Mutating a minibinder against 3-dehydroquinate dehydratase

A lysine, long and positively charged, stands beside a helical run of leucines and isoleucine on the target, 3-dehydroquinate dehydratase from Ignicoccus. The binder is a 64-residue miniprotein. Every structure and every effect on binding described here comes from computation, not experiment.

Target sequence: MFAIGAIPYDSKEKVRRRILKATALGADLVEFRLDYWNGPMPDFSEEAELARRYGMDVIVTVRDPSEGGVRKIEWKKEAYELANELGCWCDVEAKLYPEPPCENSIASIHFFNEPTESDYELIEKLSLSRINFSVFKVAAKVSTIDELLKLVRSIRHPRKAFMPMGKGTEKLRLITPLLGSYFSYGSVEESTAPGQVPLELIVKAVTLSRSADELYSPERQE

Starting binder: MTKEELIKELQEKYKEIFGGKNLDNPENRELGIEILKYFLEDEPEYENFDDEDLLLIIKGYKEK

Here is the predicted structure of the unmutated complex.
């Protein structure tokens, strides 16, 4: 299980400060949300090198507006090409990407309303068809432990990440590492999304999850 | 409802989250207590729970 510091990539100076704060808080990775950038494609190589100098891997995400991105980005393909050249992870929409654009890729899907039964069927289908991705990630508007467990069971990919989305889901997001979420996201400064948990608490939950009985790990053969 | 009855109710409610954790390690106990406090911080009926009460909630899954 790994803790990710979520970073809006909206200013190179602010991003560098957030990287330093993320490492001080104990993050394993940082995520650059490039859809926050206003202007021509930034060269994020310097910030990626900074994160790596402090021992953190980098996830590059150009979130599409259809799944909650801030801006429509015309250089999305070029950003993922640079990310791959730099050895970064790429987080791409499972609906839009049948094949991973990076050696280390996350196929992700977001549900901004309570999932229907057809949504759970879609999660199952996509998580199987995206087996070539390194991680399958689902964010969904679930508000109870039982709904979260149903979400977890719908993901058929052997390496899964899952996050409750929306106002009032903070407590459920905190326990996702304890339920076997491969990646769990925390805010470094201000929240970038409703229900986001401070990175410090996520790091604590990830640390506890590493002591778990492997009955809760999908990677273990029984 | 007595405190003991409430602890048993919470043990059942949270068994899938905290079950199977290595609580013999003091750092893991401290983390588990801190996480459970975060869950309970808005619940006035649990305001008087101390760390030993919270540990009983978490430990109940190892004793079964």

Each mutant is made from, and compared with, the best design so far, called the reference. All mutations are in the binder. The first reference is the starting design, which has no reliable pose on the target, so its residues have no assignable contacts.

1. Q: Phe18Gln puts a polar amide in place of an aromatic ring in helix 1. Is the mutant predicted to lose affinity for the target? A: Yes, predicted affinity is lost. There is still no reliable pose, so contacts cannot explain the loss, though glutamine offers less nonpolar surface to bury.

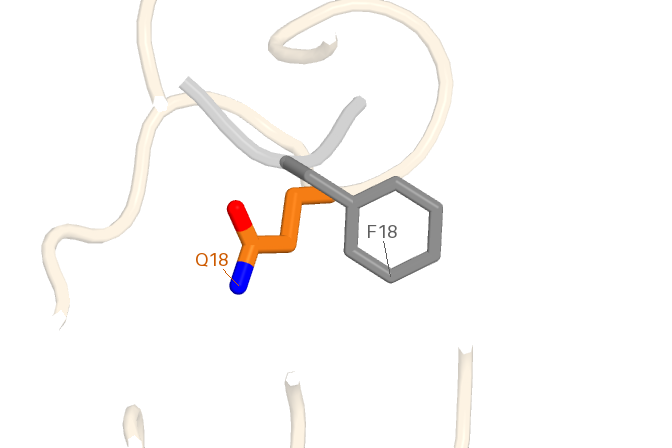
Phe18Gln, with the old binder overlaid on the new pose and no target residue near enough to draw; close-ups show old side chains in gray, new ones in orange and target residues in blue. The close-ups each come from a single predicted structure, whose polar contacts are dashed; only those that persist from model to model count as bonds in the text.

2. Q: Leu31Pro+Lys64Arg alters helix 2 and the binder's last residue. Does the pair hurt or help modelled binding? A: It hurts, and the placement stays uncertain. Proline lacks the backbone NH that a helix uses for hydrogen bonding, making it a likelier cause than the exchange of one positive residue for another, but neither is tested alone.

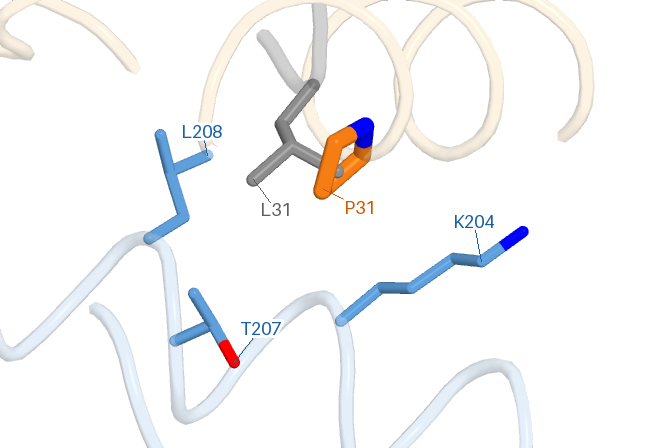
Leu31Pro, with target Lys204, Thr207 and Leu208.

3. Q: Ile17Thr keeps a branched side chain in helix 1 but shortens it and adds a hydroxyl. Is this a stronger predicted binder than the reference, or a weaker one? A: A weaker one. No dependable pose emerges to show why, although a hydroxyl is generally costly to bury without a partner.

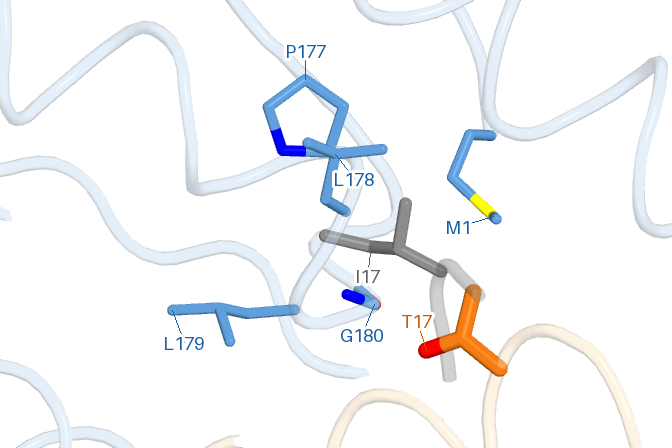
Ile17Thr, with the old binder overlaid on the new pose, beside target Pro177, Leu178 and Leu179.

4. Q: Phe18Tyr+Asp42Gly adds a hydroxyl to the helix 1 ring and removes a charged side chain from a loop. Does computed affinity fall? A: Yes, it falls. The binder remains unsettled on the target, and the effects of the hydroxyl and the more flexible loop cannot be separated.

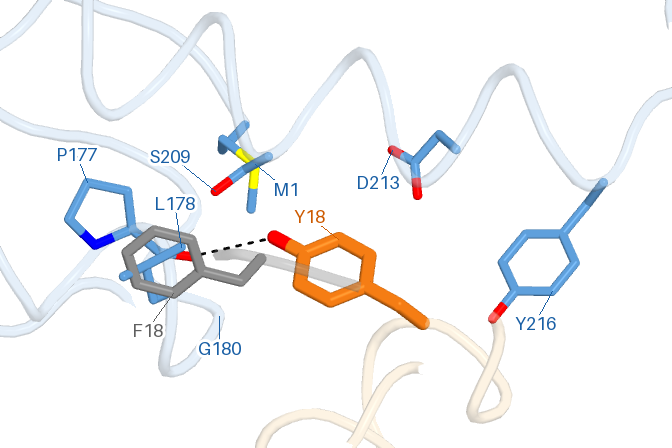
Phe18Tyr, with the old binder overlaid on the new pose, near target Leu178, Ser209, Asp213 and Tyr216.

5. Q: Lys13Ile+Glu34Gly removes a charge from each of helices 1 and 2. Say whether this hurts or helps predicted binding. A: It hurts, with no trustworthy contacts to inspect. Glycine may loosen helix 2, but the isoleucine could just as well be responsible.

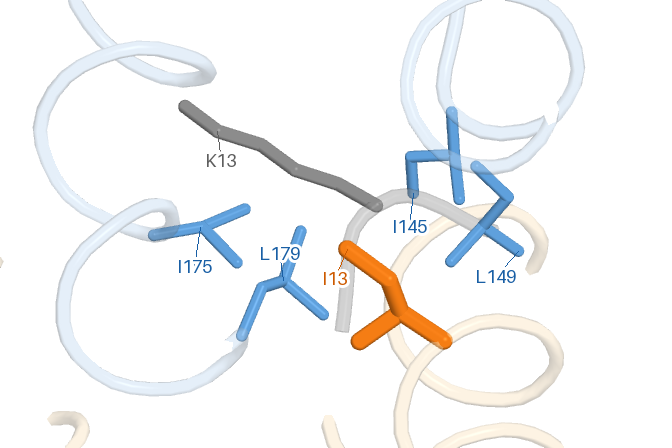
Lys13Ile, with the old binder overlaid on the new pose, near target Ile145, Leu149, Ile175 and Leu179.

6. Q: Lys13Phe replaces the same helix 1 lysine with an aromatic ring. Which better describes the mutant in the model, stronger than the reference or weaker? A: Weaker, and again without a convincing pose. Together with mutant 5, this suggests that a more hydrophobic position 13 is not enough to anchor the binder.

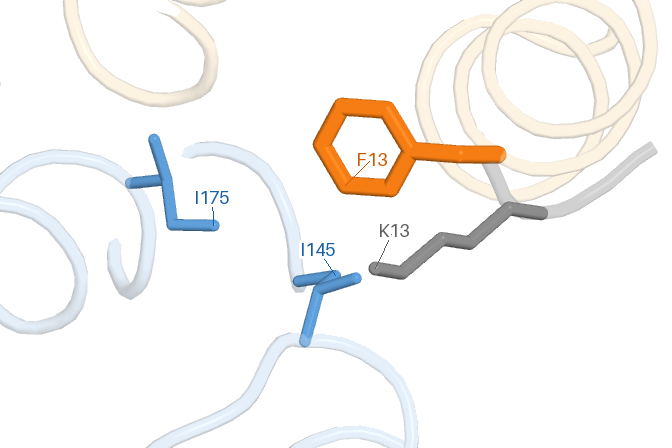
Lys13Phe, with the old binder overlaid on the new pose, near target Ile145 and Ile175.

7. Q: Ile17Leu+Phe39Trp moves a side-chain branch in helix 1 and enlarges a ring in helix 2. Is affinity expected to drop? A: Yes, it drops. The model cannot place this mutant with confidence. Either new shape might fit poorly, but no contacts confirm that.

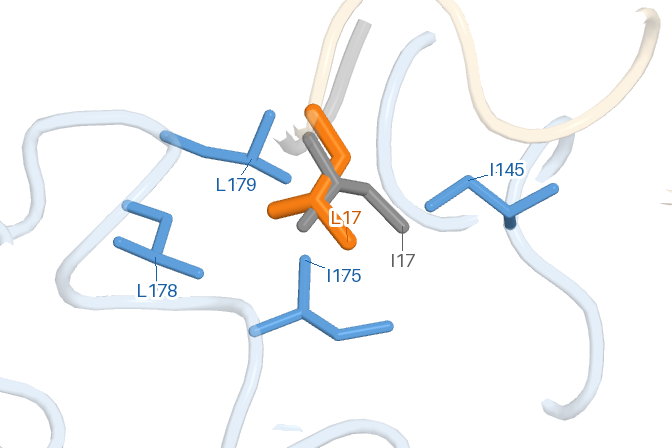
Ile17Leu, with target Ile145, Ile175, Leu178 and Leu179.

8. Q: Ile17Leu+Asn22Met pairs that leucine with a nonpolar replacement for a loop asparagine. Is modelled binding hurt or helped? A: It is hurt, and the pose remains unresolved. Leu17 has now accompanied two losses, which casts suspicion on it without isolating its effect.

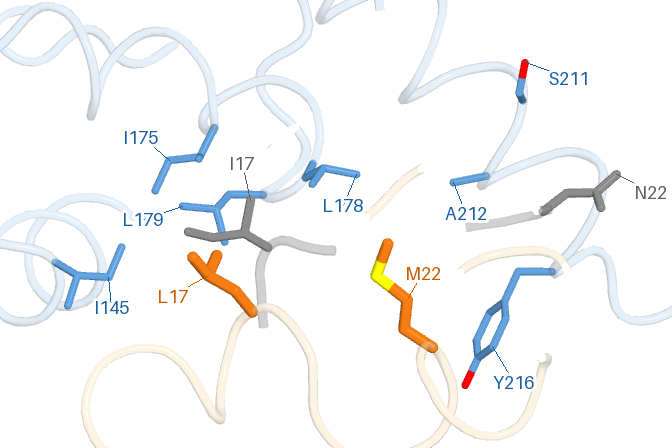
Ile17Leu+Asn22Met, with target Ile145, Ile175, Leu178, Ser211 and Ala212.

9. Q: Ile17Tyr brings a large aromatic side chain to helix 1. Does the prediction make it a stronger binder than the reference, or a weaker one? A: A weaker one, with no reliable docking. The ring may be too bulky or its hydroxyl too polar. The starting design remains the reference.

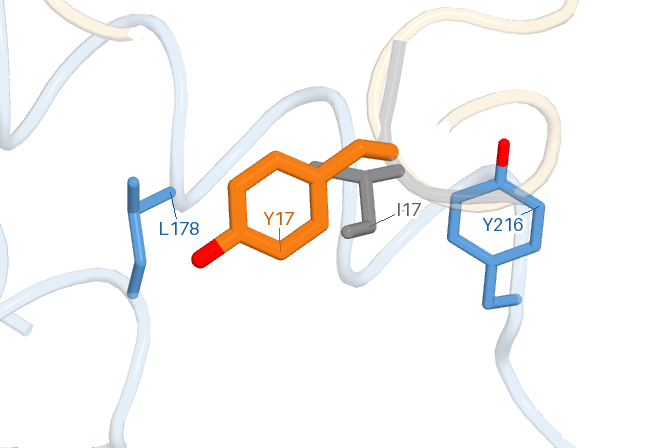
Ile17Tyr, with the old binder overlaid on the new pose, near target Leu178 and Tyr216.

10. Q: Ile17Val+Leu23Phe trims one carbon from the helix 1 residue and puts a ring in the following loop. Does the mutant lose predicted affinity? A: No, it gains, and becomes the reference. A credible pose appears, with Val17 against target Ile175 and Leu178, and Phe23 resting on target Leu208. Valine is shaped like the threonine of mutant 3 but is wholly nonpolar, which plausibly suits these aliphatic neighbors. Either mutation, or both, may account for the gain.

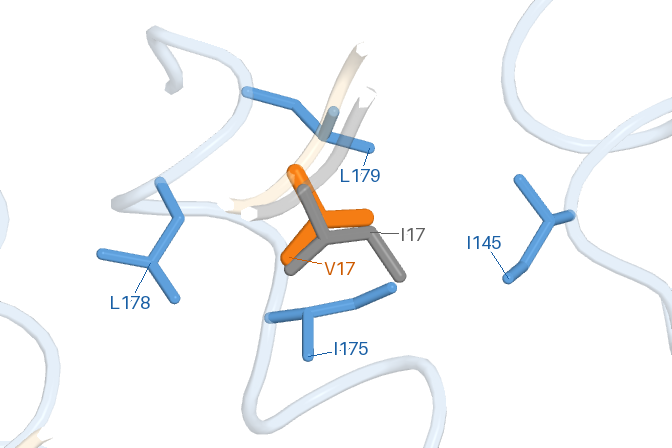
Ile17Val, with target Ile145, Ile175, Leu178 and Leu179.

11. Q: In the reference, the loop residue Asn22 makes a backbone-to-backbone hydrogen bond with target Ser211. Phe39, in helix 2, lies against target Ile145, Lys171, Leu172 and Ile175, and its backbone hydrogen-bonds to that lysine. Does Asn22Ser+Phe39Met hurt or help computed binding? A: It helps greatly, and both mutations are carried forward. Ser22 only grazes target Ala212, while Met39 meets target Lys171 and Ile175. These sparser contacts do not explain the gain. Flexible methionine may let the helix settle more comfortably than a rigid ring does, but its share cannot be told from the serine's.

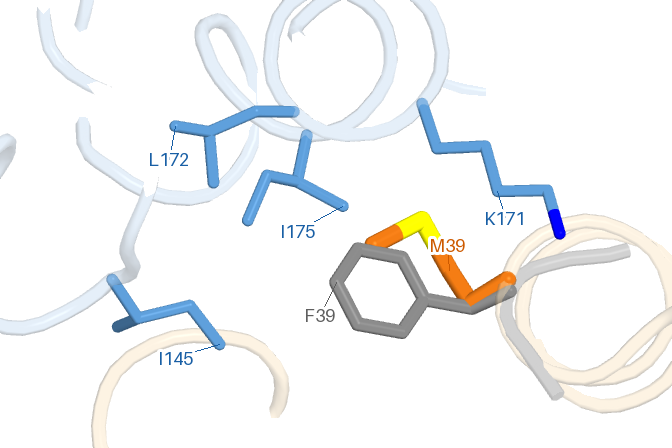
Phe39Met, with target Ile145, Lys171, Leu172 and Ile175.

12. Q: Tyr38Gln+Met39Thr changes neighbors in helix 2. Tyr38 contacts target Leu174 and Leu201 and hydrogen-bonds through its backbone to target Lys171, while Met39 touches that lysine and target Ile175. Is the mutant modelled as a stronger binder or a weaker one? A: A much weaker one, and the pose shifts. Gln38 now hydrogen-bonds to the backbone of target Ser143 and Gly168. Thr39 sits against target Thr144 and Ile145, with a hydrogen bond to the latter's backbone. Binder Glu16 gains a salt bridge to target Arg153, but binder Lys13 leaves target Ile145 and binder Ile35 leaves target Leu178. The new polar bonds apparently cannot repay the lost hydrophobic packing.

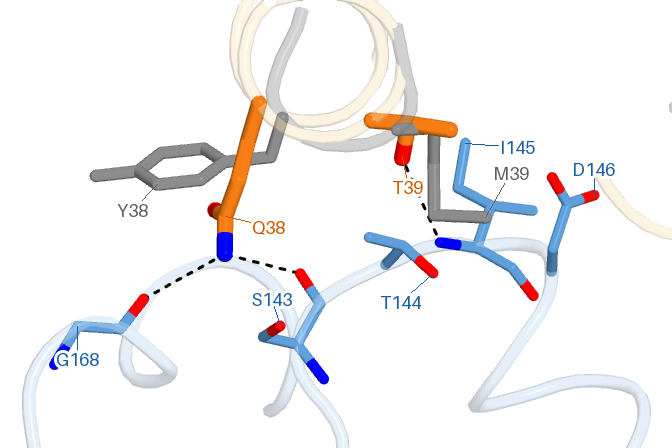
Tyr38Gln+Met39Thr, with the old binder overlaid on the new pose, near target Ser143, Thr144, Ile145 and Gly168.

13. Q: Leu31, in helix 2, rests on target Lys204, Thr207 and Leu208. Does Leu31Ile cost predicted affinity? A: No, affinity is predicted to rise, and this mutant becomes the reference. Ile31 keeps target Lys204 and Leu208 but lets go of Thr207. Elsewhere, binder Glu34 comes to lie against target Leu201, and binder Ile35 loses contact with target Leu178. This gain belongs to a single mutation. Moving the branch closer to the backbone probably reseats helix 2 a little while keeping the position nonpolar.

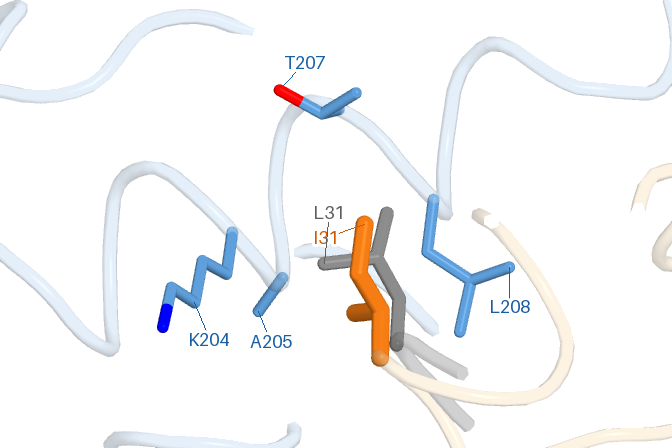
Leu31Ile, with target Lys204, Ala205, Thr207 and Leu208.

14. Q: Val17 of helix 1 now touches target Ile145, Ile175 and Leu178, and Met39 of helix 2 touches target Lys171, Leu172, Leu174 and Ile175. Say whether Val17Met+Met39Asp hurts or helps expected binding. A: It hurts badly, and no reliable pose survives. Aspartate might seem a partner for the target's lysine, but it would bring a charge among leucines and isoleucine. The longer Met17 may also crowd its site, so the cause is not isolated.

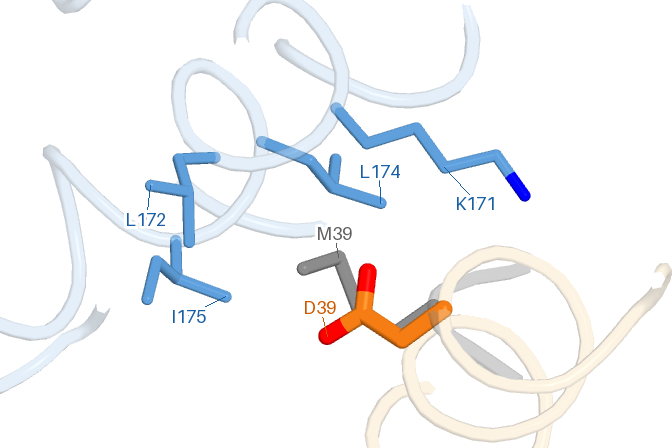
Met39Asp, with the mutant overlaid on the earlier design's pose, beside target Lys171, Leu172, Leu174 and Ile175.

15. Q: Val17Ile+Ile31Pro restores the original residue at position 17 and puts proline in helix 2. Val17 contacts target Ile145, Ile175 and Leu178, while Ile31 contacts target Lys204 and Leu208. Is the predicted binder stronger than the reference, or weaker? A: Far weaker, and it can no longer be placed with confidence. As in mutant 2, proline may distort the helix. Isoleucine at 17 was also present in the poorly placed starting design and may contribute.

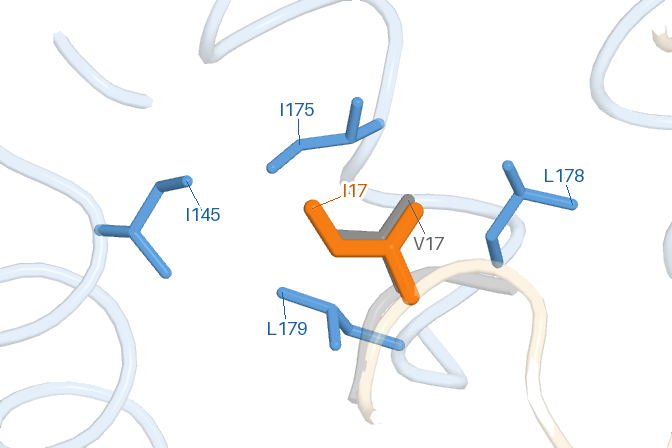
Val17Ile, with target Ile145, Ile175, Leu178 and Leu179.

The best design overall is mutant 13, which carries Ile17Val+Asn22Ser+Leu23Phe+Leu31Ile+Phe39Met. It is predicted to bind far better than the start, through a confidently modelled interface.

Final binder: MTKEELIKELQEKYKEVFGGKSFDNPENREIGIEILKYMLEDEPEYENFDDEDLLLIIKGYKEK

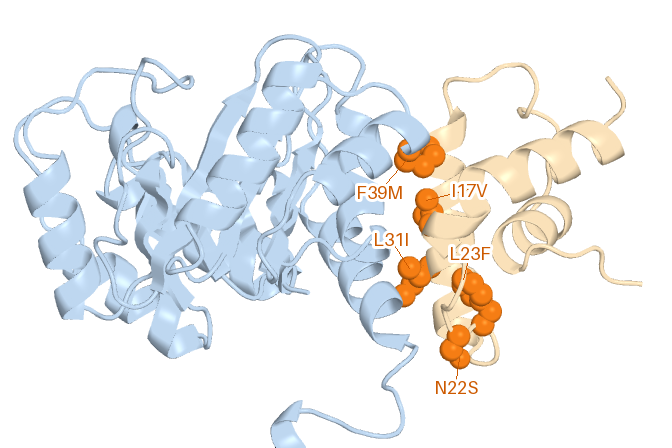
The whole final complex, with the target in pale blue, the binder in pale orange and the side chains that differ from the start as orange spheres.

For this target, the predictions favor nonpolar side chains of the right shape spread over a mostly aliphatic surface. In binder helix 1, they favor small, nonpolar Val17 against target Ile145, Ile175 and Leu178, although valine is never tested alone. Binder Lys13 and Tyr14 also cover target Ile145, and binder Phe18 covers target Leu178. In the loop, binder Lys21 hydrogen-bonds to the backbone of target Leu178, the backbone of binder Ser22 bonds to target Ser211 in the final model, and aromatic Phe23 lies on target Leu208.

In helix 2, the predictions favor isoleucine over leucine at 31, beside target Lys204 and Leu208. Binder Ile35 meets target Leu174 and Ala205, the large ring of Tyr38 reaches target Leu174, Val197, Pro198 and Leu201, and flexible Met39 spans target Lys171, Leu172, Leu174 and Ile175. Acidic side chains serve the target's lysines, with salt bridges from binder Glu34 to Lys204 and from binder Glu41 to Lys171.

The predictions argue against threonine or anything larger than valine at binder position 17, polar replacements at 18, hydrophobic replacements at 13, proline at 31, and polar or charged replacements at 38 and 39. Many of these appear only in paired mutations or in designs without a reliable pose, so those warnings are provisional.